# Shaping a minibinder against a Knr4/Smi1-like protein

The target, a Knr4/Smi1-like domain-containing protein from Pseudomonadota: MQKLTNPEIDAIESDLGFQLPGLYRKLLIEIGHGECDGFEIYHPREISGLYEHHFDNPADLFRSYFPFGCNNRMQEICLIDPSREVAASIWHETHPDDYPDERWLPYEQWMLEHDSKLPRAEI

The starting binder, 68 residues long: LKELTQEEIIKEVEEKLKELKKESGDKKKVKKKLRKFFKEEYRGYLDSKGIEESNELINKVKEILKNN

The site centred on the target's N71–E76 stretch and nearby W91, mixing greasy side chains with polar and charged ones. In the starting model, binder helices 2 and 3 lay against the target's M74 and W91, while the binder's K32, K39 and R43 paired with acidic target residues.

None of these binders was made or tested, so every structure and outcome here is a computed prediction.

## Candidate 1: D47Q

With D47Q, the binder was predicted to hold the target more tightly. The old aspartate, in binder helix 2, rested against the target's K117 and hydrogen-bonded to it through the binder's backbone. Glutamine kept only the packing, but other contacts appeared: binder E40 and R43 settled against target R103 and M74, and binder S54 bonded to the backbone of target R73. A longer, uncharged polar side chain may have helped the helix seat itself. This became the running best.

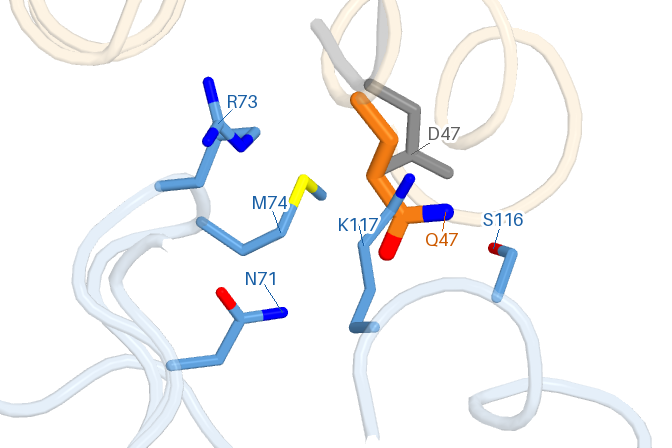
D47Q beside target N71, M74, S116 and K117, with the old side chain gray, the new one orange and target residues blue. Here and below, any dashes link polar atoms that lie close in one sampled model; the description keeps to bonds found in a majority of the models.

## Candidate 2: Q47R and L65Y

Built into the running best, Q47R and L65Y loosened predicted binding. Arginine left the target's K117 to bond with the backbone of its E113. Tyrosine, in helix 3, kept leucine's contact with target W91 and added a hydrogen bond to E93. The new bonds apparently did not make up for binder R43 losing M74 and S54 losing its bond to R73. Neither change was kept.

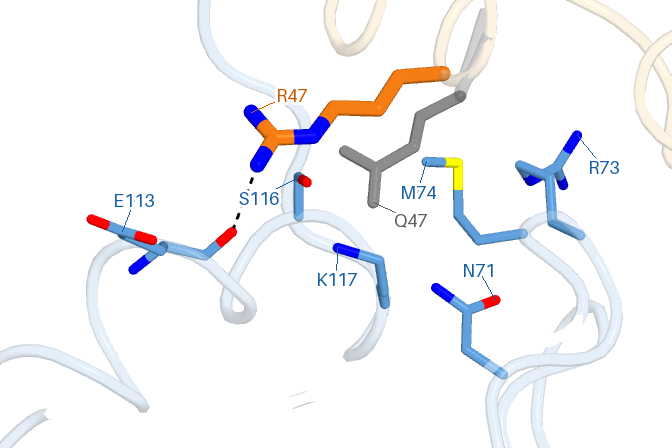
Q47R near target E113, S116 and K117.

## Candidate 3: K36Y

Modelled with the target, the K36Y variant looked a far weaker binder. No reliable bound arrangement emerged. The lysine, in helix 2, had no lasting contact with the target, so the contacts do not explain the result. Lysine stayed.

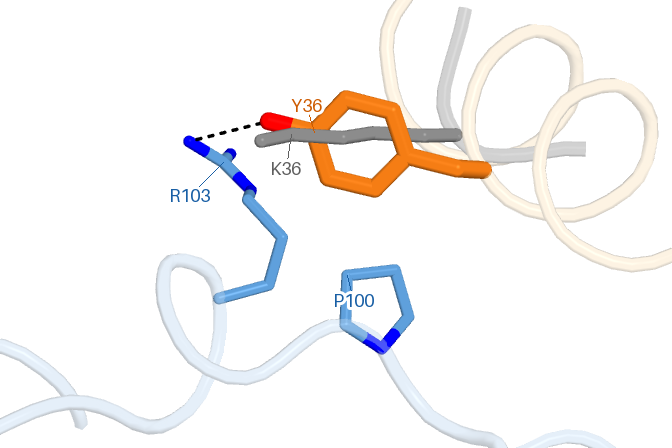
K36Y near target P100 and R103.

## Candidate 4: R43I and S54N

For R43I with S54N, the computed verdict was detrimental. Binder R43 had lain along the target's M74 and formed a salt bridge with E76, whereas short, uncharged isoleucine only grazed M74. Asparagine at 54 kept the bond to target R73's backbone but not the packing. Binder K32 and R35 also lost salt bridges to target D98 and E102. Weaker charge pairing is a plausible cause, though the changes were not separated. Both were dropped.

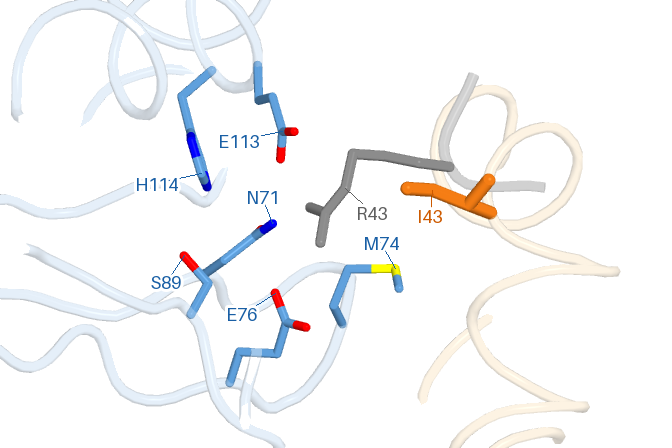
R43I near target M74 and E76.

## Candidate 5: L46V, G50S and N55Q

Adopting L46V, G50S and N55Q was expected to strengthen the hold on the target. Valine, in helix 2, packed against target R73 as well as M74, where leucine had met only M74. Loop position 50 skimmed R73 before and after. Glutamine, in helix 3, kept the bond to target N72's backbone but gave up asparagine's contacts with Q75. A snugger fit at 46 may have helped, but no single change can take the credit. All three entered the running best.

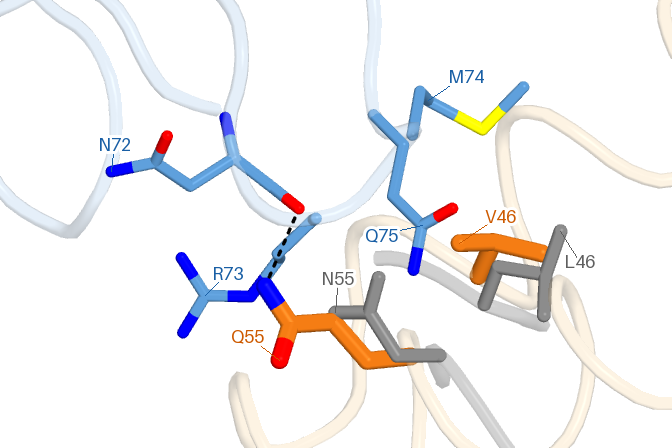
N55Q and L46V beside target N72, R73, M74 and Q75.

## Candidate 6: F38W and V46L

Introducing F38W and V46L sharply weakened predicted binding. The model could not place this binder with confidence. Binder F38 had packed against the target's W91, and V46 against R73 and M74. Since earlier designs accommodated leucine at 46, crowding by the larger tryptophan is the likelier explanation, though it was not tested alone. The running best stood.

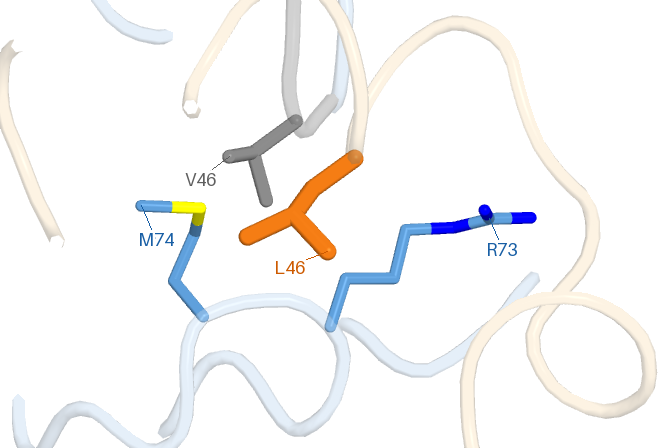
V46L beside target R73 and M74.

## Candidate 7: K32S and K39Y

The K32S, K39Y variant appeared far weaker in the model, with no dependable pose. Binder K32 had paired with target D98 and D101. K39 had paired with target E76 and E102, bonded to S89's backbone and leaned on W91. Removing positive charge from this acidic surface probably cost the binder its anchorage. Both lysines remained.

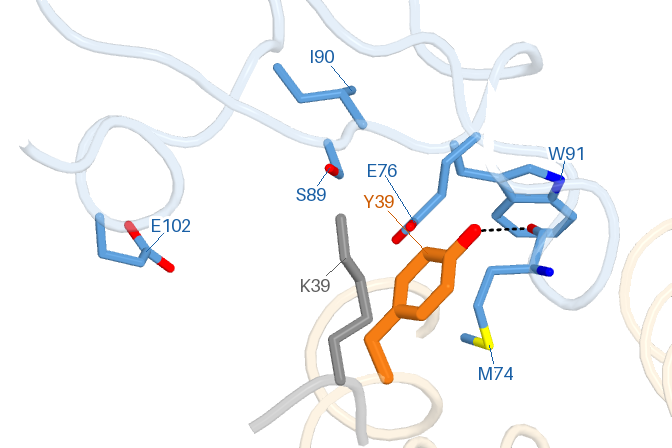
K39Y among target E76, S89, W91 and E102.

## Candidate 8: R43Q and S48Q

R43Q with S48Q was predicted to be strongly detrimental. Glutamine at 43 lost the salt bridge to target E76 and merely brushed M74 and K117. Position 48, at the end of helix 2, lost its faint touch on K117. Binder K39 also let go of target W91 and E102, suggesting that the disturbance spread along the helix. Neither change was retained.

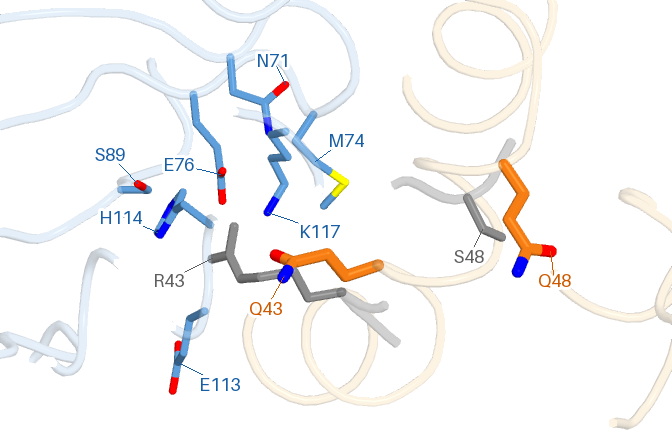
R43Q and S48Q near target M74, E76 and K117.

## Candidate 9: K39E, R43Q and I58V

With K39E, R43Q and I58V, the expected grip was far weaker. Glutamate at 39 found the target's R103 but sat close to the like-charged E76. Glutamine at 43 turned toward target K117, and binder K32 lost its salt bridges. Valine, in helix 3, kept isoleucine's packing on target M74 and W91 but not Q75. Replacing attraction to E76 with repulsion seems the likeliest problem. The set was discarded.

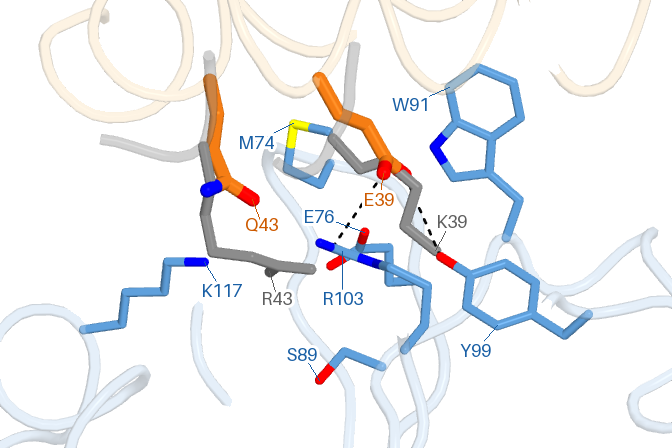
K39E and R43Q near target E76, R103 and K117.

## Candidate 10: K62R

Placed in the running best, K62R loosened modelled binding. Arginine, in helix 3, preserved lysine's hydrogen bond to target Q75 and salt bridge to E93, but no longer packed on W91. Binder K39 lost W91 too. Charge alone was evidently insufficient, and lysine's slimmer tip may fit better beside the ring. K62 stayed.

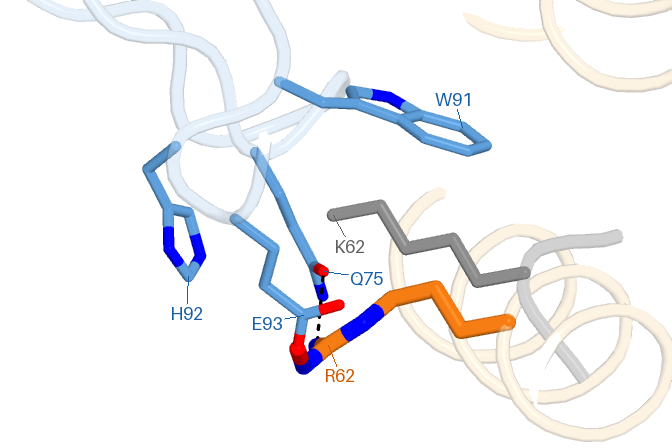
K62R beside target Q75, W91 and E93.

## Candidate 11: Q55S

The Q55S variant came out as a weaker predicted binder. Serine lost the hydrogen bond to target N72's backbone and scarcely met Q75, while binder V46 slipped off R73. Asparagine and glutamine had both made that bond, so serine was probably too short. Glutamine was kept.

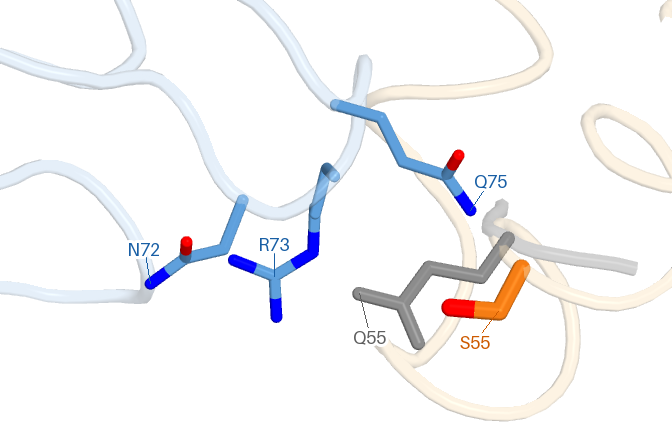
Q55S near target N72, R73 and Q75.

## Candidate 12: K39Y, R43L and I51R

For K39Y, R43L and I51R, the computed effect was severely harmful. No convincing complex formed. The first two changes left target E76 without its positive partners. The third put a positive charge where binder I51, early in helix 3, had packed against the target's positive R73. Either could have hurt, and none of the changes went forward.

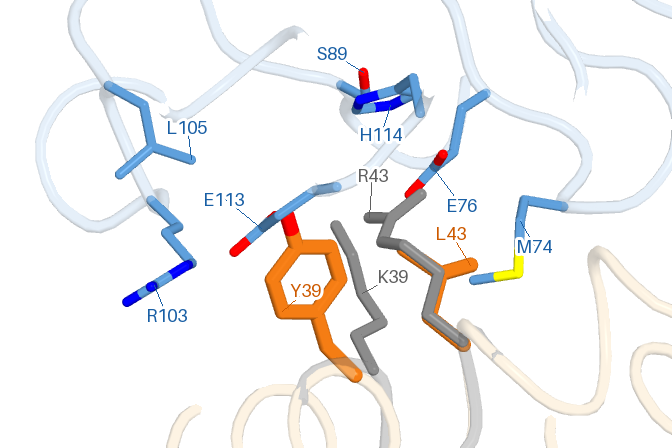
K39Y and R43L, overlaid on the earlier design's pose, near target M74, E76 and S89.

## Candidate 13: K39P, R43T and Q47E

Taking on K39P, R43T and Q47E was predicted to weaken the hold greatly. The binder's position became uncertain. Besides removing the partners of target E76, the changes put a helix-disrupting proline in helix 2. They also made position 47 acidic, where glutamine in the running best bonded to target N71 and S116. All were set aside.

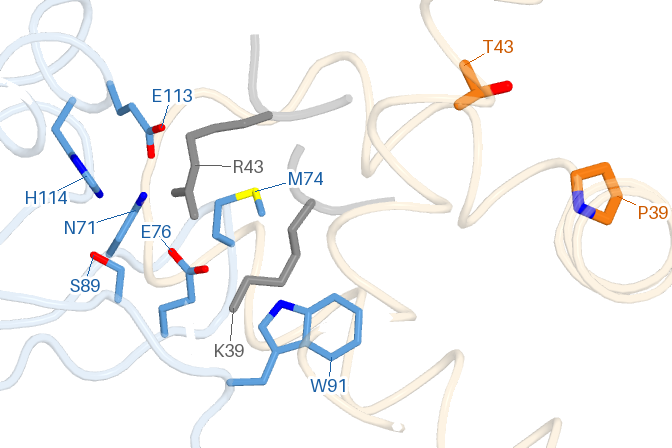
K39P and R43T, overlaid on the earlier design's pose, near target E76, S89 and W91.

## Candidate 14: Q47L

On its own, Q47L cut predicted binding sharply. Leucine retained the packing and backbone bond with target K117, and traded M74 for R73. Its side chain cannot hydrogen-bond, however, and the links to target N71 and S116 vanished. This spot appears to need a polar tip, so Q47 remained.

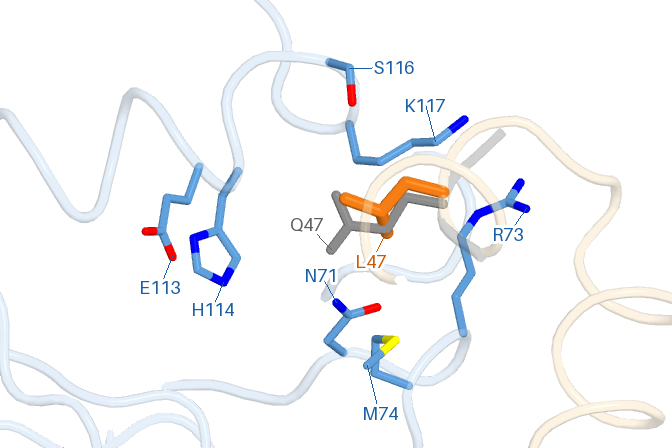
Q47L among target N71, R73, M74, S116 and K117.

## Candidate 15: S48I, S50D and I58F

The S48I, S50D, I58F variant looked much weaker when modelled, and found no trustworthy pose. The binder's serines had only grazed target K117 and R73, whereas I58 nestled against M74, Q75 and W91. Phenylalanine may have overfilled that space, though the other changes could share the blame. The running best was unchanged.

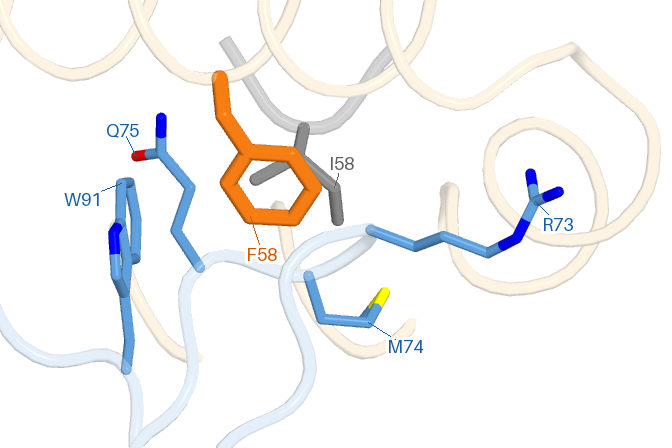
I58F against target M74, Q75 and W91.

## Candidate 16: E40R and I58V

For E40R with I58V, the predicted verdict was beneficial. Glutamate at 40, in helix 2, had hardly touched target R103, and arginine made no stable contact. Valine covered target M74, Q75 and W91, as isoleucine had. Binder K36 gained a bond to target D101's backbone and Q55 packed on Q75, while K32 lost D98. Extra positive charge or a smaller residue at 58 may have helped, but the contacts do not decide between them. Both changes were kept.

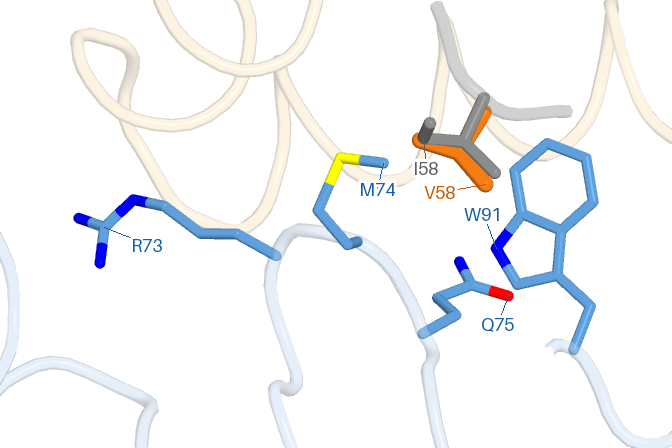
I58V against target M74, Q75 and W91.

## What this target wants

Candidate 16 was the overall best, carrying E40R, L46V, D47Q, G50S, N55Q and I58V. It was predicted to bind far better than the start, with a confidently modelled interface.

Its sequence: LKELTQEEIIKEVEEKLKELKKESGDKKKVKKKLRKFFKREYRGYVQSKSIEESQELVNKVKEILKNN

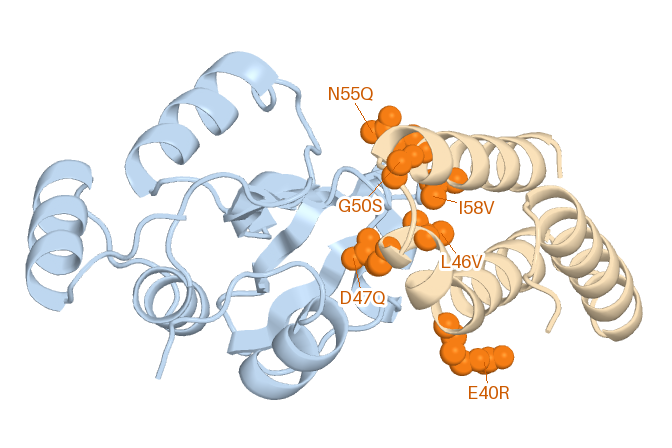
The final complex, with the target pale blue, the binder pale orange and side chains that differ from the start as orange spheres.

The predictions favor a compact hydrophobic face, with binder F38, V58, V61 and L65 against target W91, and V46 and V58 against M74. Designs with larger rings at 38 or 58 fared badly, though always alongside other changes.

Around that face, they favor long, positive side chains: binder K32 for target D101, R35 for E102, K39 and R43 for E76, and K62 for E93. Every variant that replaced K39 or R43 did worse, although neither was changed alone. They also favor amides that reach hydrogen-bond partners, with binder Q47 meeting target N71 and Q55 meeting N72's backbone.

The clearest things to avoid, each a predicted loss as a single change, are leucine at 47, serine at 55, arginine at 62 and tyrosine at 36.